# Designing a minibinder against QueF

The target is an archaeal NADPH-dependent 7-cyano-7-deazaguanine reductase, QueF.

Target sequence: MRDLLKTFENINKGKQYVCEHTFPELTAVCPTTQLPDFYTLRLLYEPNEKIIELKSLKLYLVNYRNEGIYHEELINKIMEDLKAVIEPNWIFIELEVAVRGGISTSVRRYWDKDEGDDIERAIEGI

Starting binder: SERGRRLRQGLAALKEYKERYSAENGGSYPTEAQLQAVLSRFLSPFDAEIWAFIVPRMGRRLNQ

Backbone model:
Amino acid sequence: MRDLLKTFENINKGKQYVCEHTFPELTAVCPTTQLPDFYTLRLLYEPNEKIIELKSLKLYLVNYRNEGIYHEELINKIMEDLKAVIEPNWIFIELEVAVRGGISTSVRRYWDKDEGDDIERAIEGI
Amino acid sequence: SERGRRLRQGLAALKEYKERYSAENGGSYPTEAQLQAVLSRFLSPFDAEIWAFIVPRMGRRLNQ
């Protein structure tokens, strides 16, 4: 599915800005129950050379709708694909899982091109 | 990198601030504005705002 993702050149390199995108209609299949899981994905990244093309990002995300995948695996796969394609200065991803039975679940990942995953550890306990 | 170093310094200061704030306020968590004020000592106003958004989302999950 990574091959679906397209980018444009960041013609505003040299100006600091953050791209924020929210996709409230992400769906995948729970491997255990075979029922759909519903997500809101929040993506924040600071572009370097490239920005994500939004039509391709939507298509990429929609293609998970029949994918049997757990929440933790889903966020890690999305992170690795976006990281590889966008090559951002840093990227933050949040999956909010639709609440059932009063339990809310969110999974979150952060990656930094200079610091890797070390910033996640630096935030731990704050 | 210089940005990464400043971010680490800001996060370390923020951890110390949060620990003191929680001890003084019955275990409560600082507001986003309070986090931003601490981070502004180390980061640009732009970065301080962004990281005041990110940190409680990452850190509170680990504390719960």

All structures and outcomes here are computed, and none has been checked by experiment.

## Helix 3 and its surroundings

Problem: What does the substitution D47N, in the binder's helix 3, do to the starting design?

Solution: The predicted effect is strongly negative, and no reliable binding pose emerges. Binder D47 hydrogen-bonds to target Q16 near the like-charged target E46. An amide could keep that bond and relieve the repulsion, so these contacts do not explain the loss. The starting design remains the parent, the best design so far.

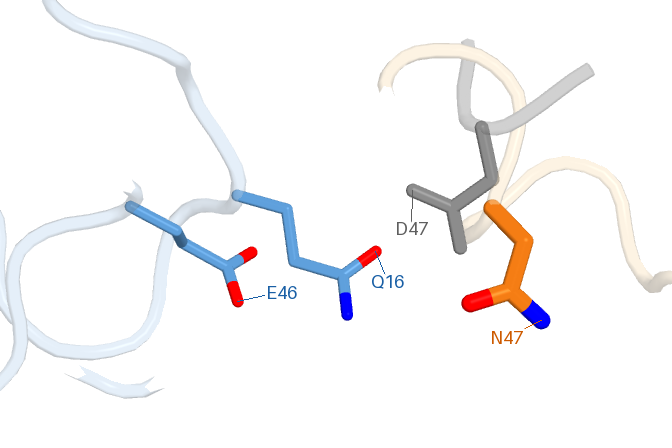
D47N beside target Q16 and E46, with the old side chain gray, the new one orange and target residues blue. These views use one predicted model apiece and draw its polar contacts as dashes; the text goes by what most predictions agree on, which may be fewer bonds.

Problem: How does a mutant combining K18R in helix 1, W51F in helix 3 and L62N in the tail fare?

Solution: The modelled interaction gets stronger, and this mutant becomes the parent. The smaller F51 keeps target Y110 but leaves I119 and I123, while binder L11 gains target I119 and binder I54 gains Y110. R18 still touches target I126 without lysine's bond to the G125 backbone, and N62 leaves target E124. Repacking may help, but no substitution can be credited alone.

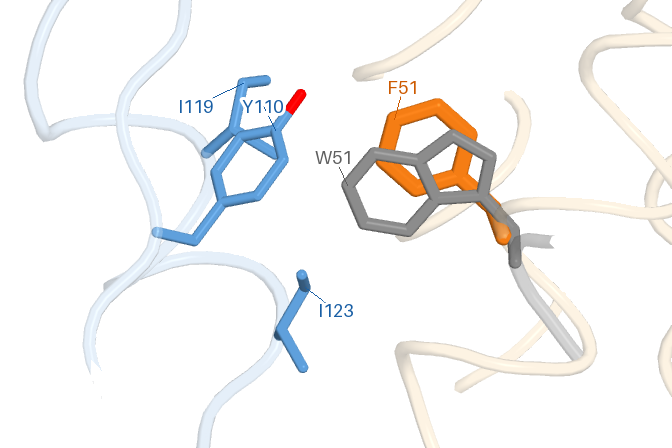
W51F with target Y110, I119 and I123.

Problem: What follows from L11S in helix 1 together with R61A in the tail?

Solution: The predicted effect is neutral, so the parent stays. Serine only grazes the target's last helix, where leucine packs against I119, I123 and I126, but binder F51 reaches I119, perhaps compensating. A61 still touches target R108, without arginine's like charge.

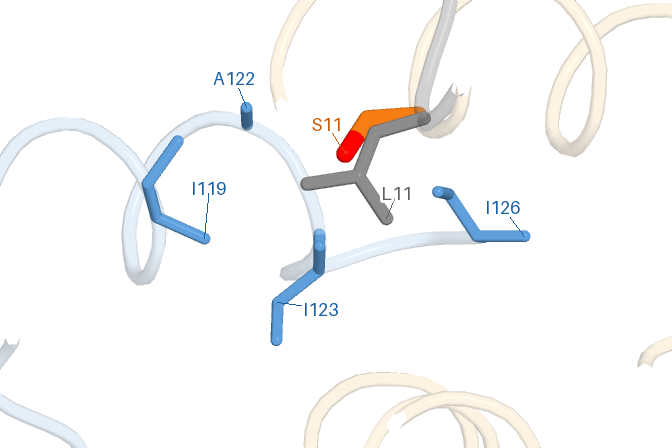
L11S with target I119, A122, I123 and I126.

Problem: Does pairing S1P at the N-terminus with F46A in helix 3 matter?

Solution: Little change is expected, and neither substitution is kept. Proline loses serine's hydrogen bond to target D114, and alanine loses the ring's contact with target Q16, Y17 and V18. Binder D47 regains its bond to Q16. The lost contacts seem dispensable here.

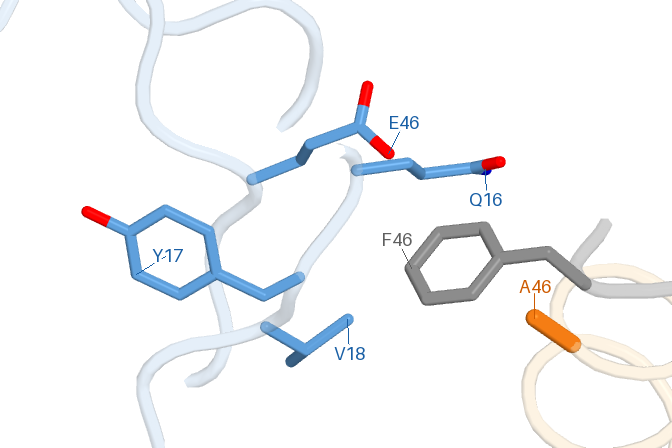
F46A with target Q16, Y17, V18 and E46.

Problem: What happens with V55D in helix 3?

Solution: It is expected to hurt badly, leaving no dependable pose. The parent's valine lies against target I123 and I126. Burying a carboxylate between these hydrocarbon side chains probably costs water contacts that nothing replaces.

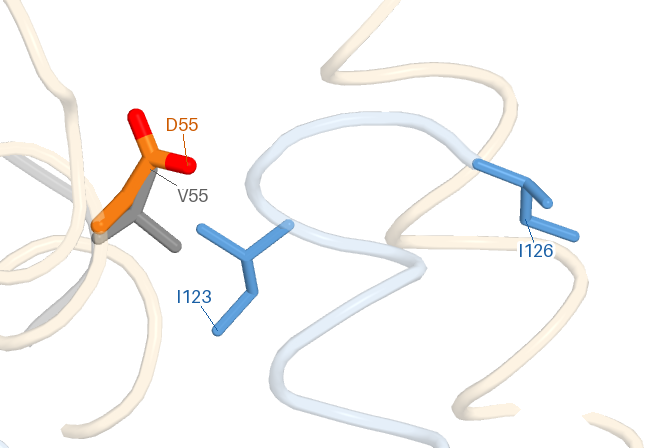
V55D with target I123 and I126.

## Helix 1 and the N-terminus

Problem: How do R3N, R5E and R18Y act together in helix 1?

Solution: The modelled interaction gets much weaker, with no trustworthy pose. In the parent, R3 forms a salt bridge with target D112, R5 brushes target E115, and R18 rests on target I126. Removing positive charge and adding an acid near an acidic loop may be responsible, though the substitutions are not separated.

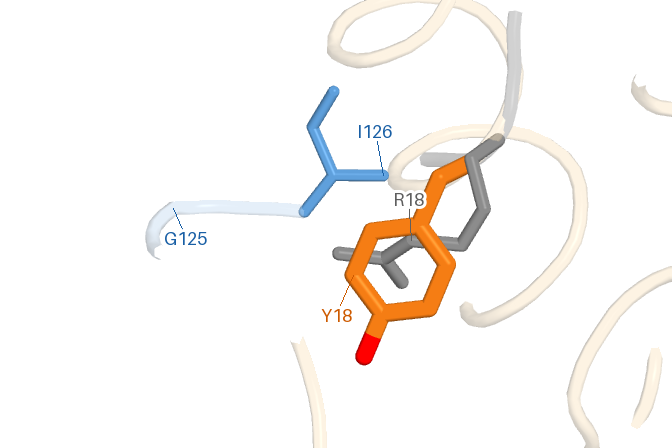
R18Y with target G125 and I126.

Problem: What about S1D, at the binder's tip?

Solution: The prediction hardly moves, and the parent is retained. Serine's hydrogen bond to target D114 gives way to a glancing contact. A flexible terminus can probably keep the two acids apart.

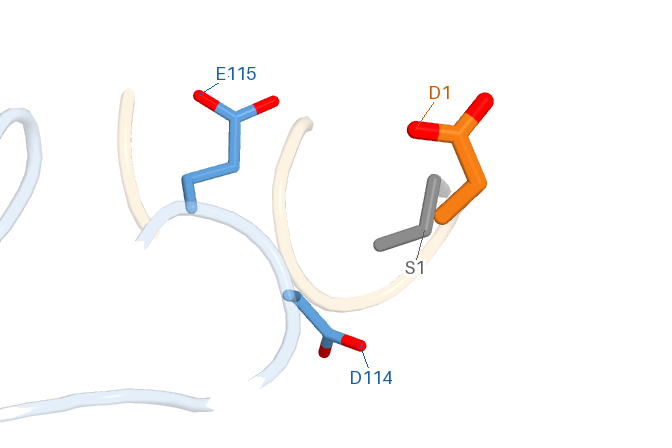
S1D with target D114 and E115.

## The target's sheet

Problem: What does a larger ring, F53W, do in helix 3?

Solution: The modelled interaction is essentially unchanged, so phenylalanine stays. It touches target L44, whereas tryptophan also reaches R42 and F92. More contact does not necessarily improve a prediction.

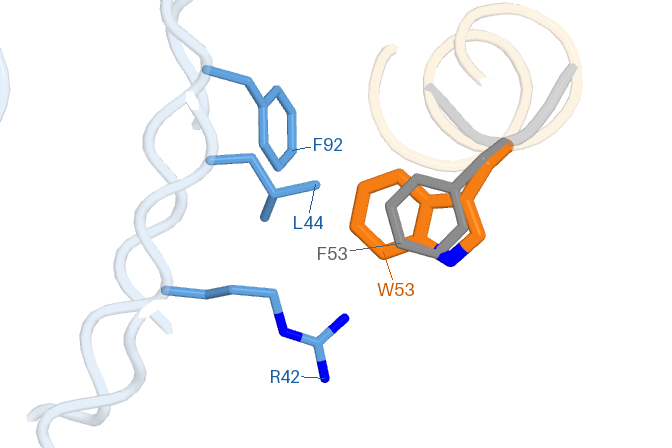
F53W with target R42, L44 and F92.

Problem: How does R57F, one helical turn along, fare?

Solution: The predicted effect is negative, and arginine stays. Phenylalanine removes a like charge near target R42, packs against F92 and preserves the backbone hydrogen bond to R108. These contacts look favorable and leave the result unexplained; this partly charged surface may suit a flexible, polar side chain.

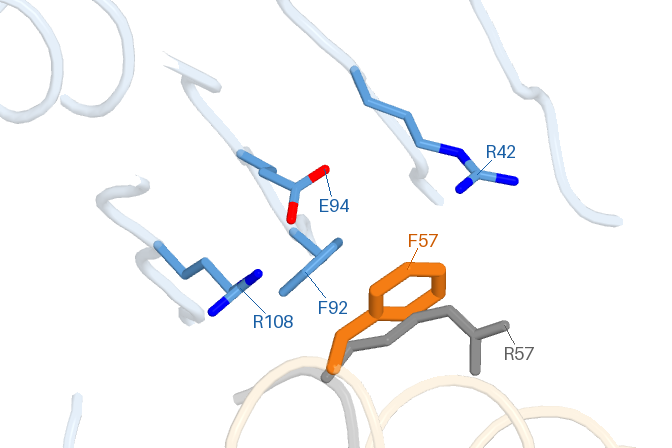
R57F with target R42, F92, E94 and R108.

## Around the target's last helix

Problem: What is the effect of R8L in helix 1?

Solution: This substitution is expected to help, and the mutant becomes the parent. Arginine's salt bridge with target E115 is replaced by leucine packing against E115, D118 and I119. Covering nonpolar surface plausibly outweighs an exposed ion pair. Binder S1 also gains a backbone hydrogen bond to E115.

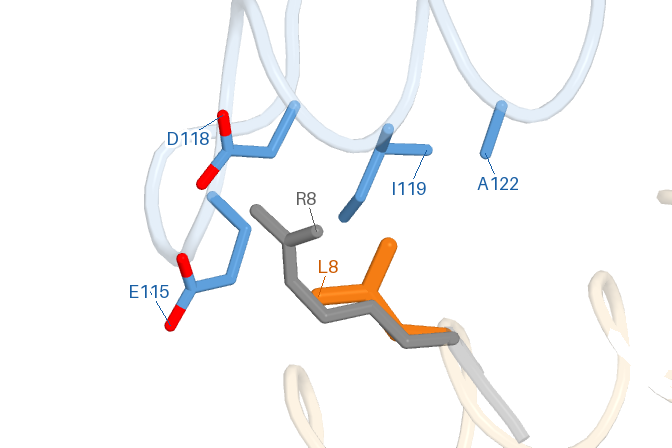
R8L with target E115, D118, I119 and A122.

Problem: What if the reversions L8R and R18K accompany M58L in helix 3?

Solution: The net predicted effect is neutral, and the parent stands. R8 recovers its salt bridge with target E115, and K18 bonds to the target backbone at G125 instead of I126. L58 keeps methionine's packing on the target's sheet and I123 but loses E120 and E124. New bonds from binder Y29 and G59 to the target's end may offset the losses.

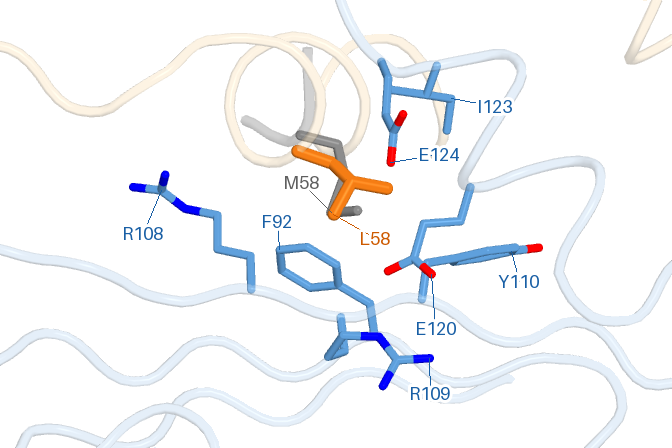
M58L with target F92, R108, R109, Y110, E120, I123 and E124.

## The edges of the interface

Problem: How do F46A, R57E and G59A combine in helix 3?

Solution: They are expected to hurt greatly, so none is kept. E57 forms salt bridges with target R42 and R108 but sits near the acidic E94, and neither alanine holds a steady contact. The binder shifts, and its R3 loses target D112 and D114. Since F46A is tolerated alongside S1P, suspicion falls on the other two substitutions, without proof.

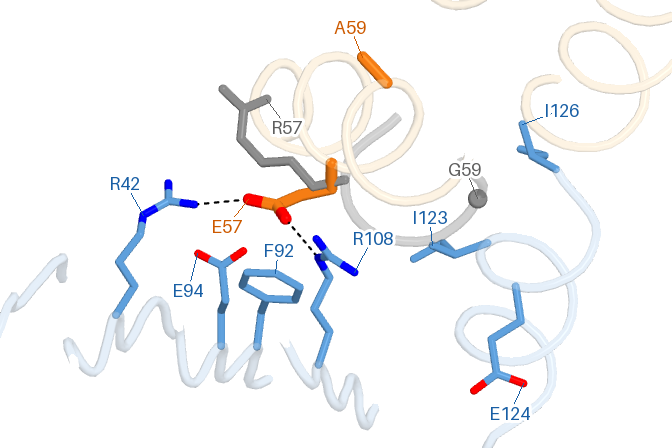
R57E and G59A with target R42, F92, E94, R108, I123, E124 and I126.

Problem: What does F46A do when paired with G4R in helix 1?

Solution: The modelled interaction weakens, and the parent stays. A46 again loses target Q16, Y17 and V18. Where glycine only skims the target's loop, R4 presses against D112 and D114 and forms a salt bridge with D112. Binder R3 loses both acids and turns to target E46, suggesting that the new arginine displaces it.

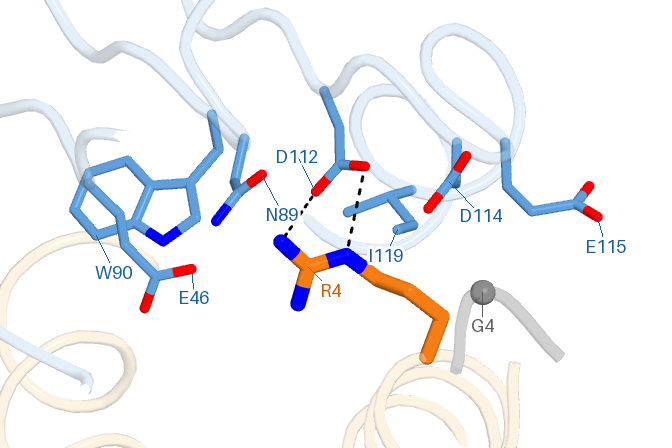
G4R with target E46, N89, W90, D112, D114, E115 and I119.

Problem: Do the loop substitutions S44D and R61H make a difference?

Solution: No real change is predicted, and neither is adopted. Binder D44 turns a faint contact with target Q16 into a hydrogen bond, while H61 leaves target R108. These peripheral changes may be minor or may cancel.

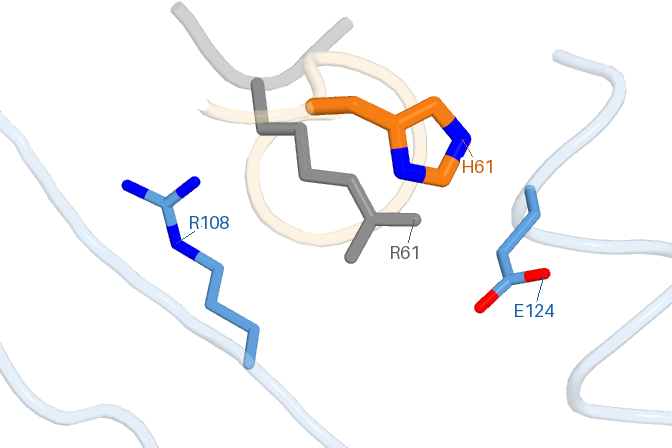
R61H with target R108 and E124.

Problem: What comes of S28R in a loop plus G59N at the end of helix 3?

Solution: The predicted effect is positive, making this mutant the parent. Glycine 59 hardly meets the target, whereas asparagine hydrogen-bonds to the backbone of target I123, G125 and I126, plausibly capping that helix. Binder R18 and Y29 also make new backbone contacts there. Position 28 has no steady contact either way, so N59 is the likelier contributor, although it is not tested alone.

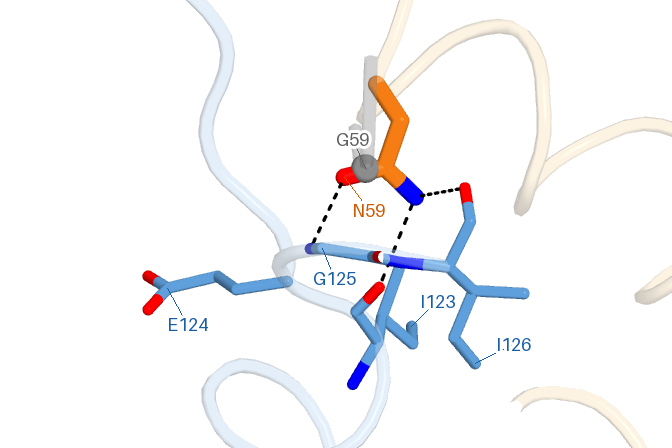
G59N with target I123, E124, G125 and I126.

## Along helices 1 and 3

Problem: What does shortening a helix 1 side chain with L14A do?

Solution: The modelled interaction holds steady, and leucine is retained. Alanine still touches target I126, while binder F51 gains target I123 and binder I54 gains F92. Bulk at position 14 appears optional.

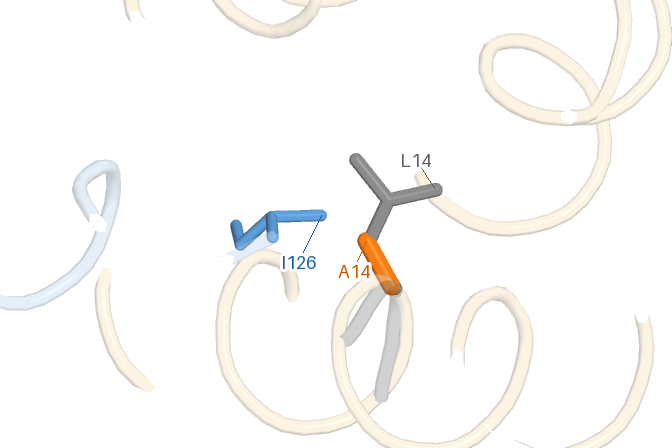
L14A with target I126.

Problem: And adding a methyl group to helix 1 with G4A?

Solution: That is expected to hurt, so glycine stays. Alanine pushes against target D114 and E115, which glycine only skims, and binder S1 loses its backbone bond to E115. That bond also disappears in the G4R mutant, suggesting that this close approach leaves little room for a side chain.

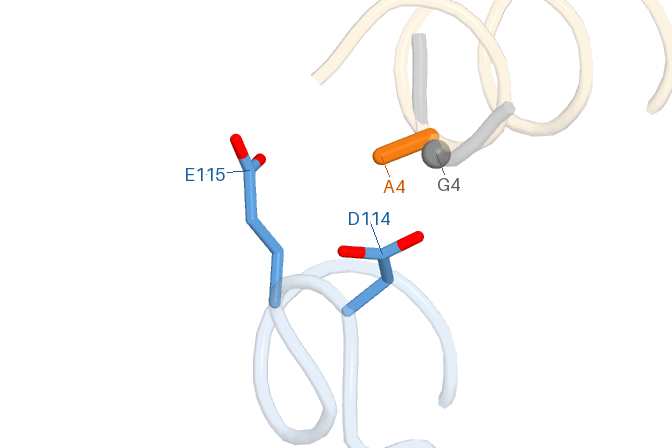
G4A with target D114 and E115.

Problem: How does P56I, within helix 3, fare?

Solution: The modelled interaction strengthens, and the mutant becomes the parent. Neither residue steadily touches the target, so the benefit is presumably indirect: proline lacks the backbone NH needed for regular helical hydrogen bonding. Among other rearrangements, binder F51 gains target W90 and binder D47 bonds to target Q16 again.

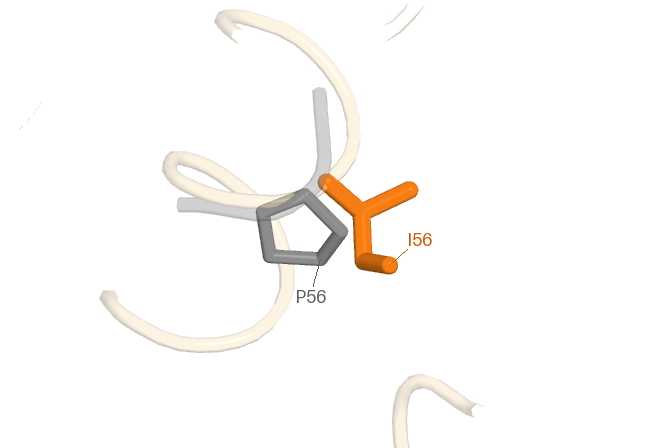
P56I, with no target residue near enough to be drawn.

Problem: What happens when L14V in helix 1 joins R57F in helix 3?

Solution: The predicted effect is negative, and the parent stays. V14 touches target I126, as leucine does. F57 packs against target R42, F92 and E94 but forfeits arginine's salt bridge with E94. R57F is the likelier cause, given its earlier result alone and the tolerance of L14A.

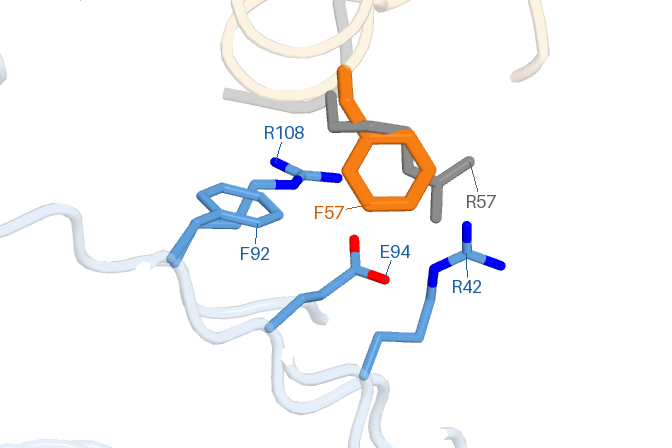
R57F with target R42, F92, E94 and R108.

## What the target wants

The best design carries R8L, K18R, S28R, W51F, P56I, G59N and L62N. Its predicted interaction is much stronger than the starting design's, with a confidently modelled interface.

Final binder: SERGRRLLQGLAALKEYRERYSAENGGRYPTEAQLQAVLSRFLSPFDAEIFAFIVIRMNRRNNQ

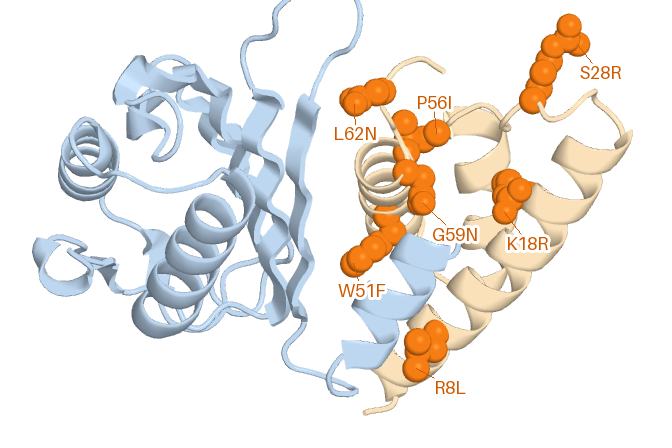
The whole final complex, with the target pale blue, the binder pale orange and side chains that differ from the start as orange spheres.

The predictions favor a nonpolar core, with binder I50, F51, I54, V55 and M58 covering target W90, F92, Y110, I123 and I126, and binder L8 reaching target I119. Around it, they favor keeping R3 beside target D112 and D114, D47 near target Q16, and R57 beside target E94. A hydrogen-bonding side chain such as N59 appears to suit the target's terminal backbone, and helix 3 does better with isoleucine than proline at 56.

Binder positions 1, 11, 14, 44, 46, 53 and 61 tolerate the changes described, at least in some combinations. The predictions argue against an acid at 55, asparagine at 47, phenylalanine at 57 and a side chain at 4, and more tentatively against stripping positive charge from the start of helix 1.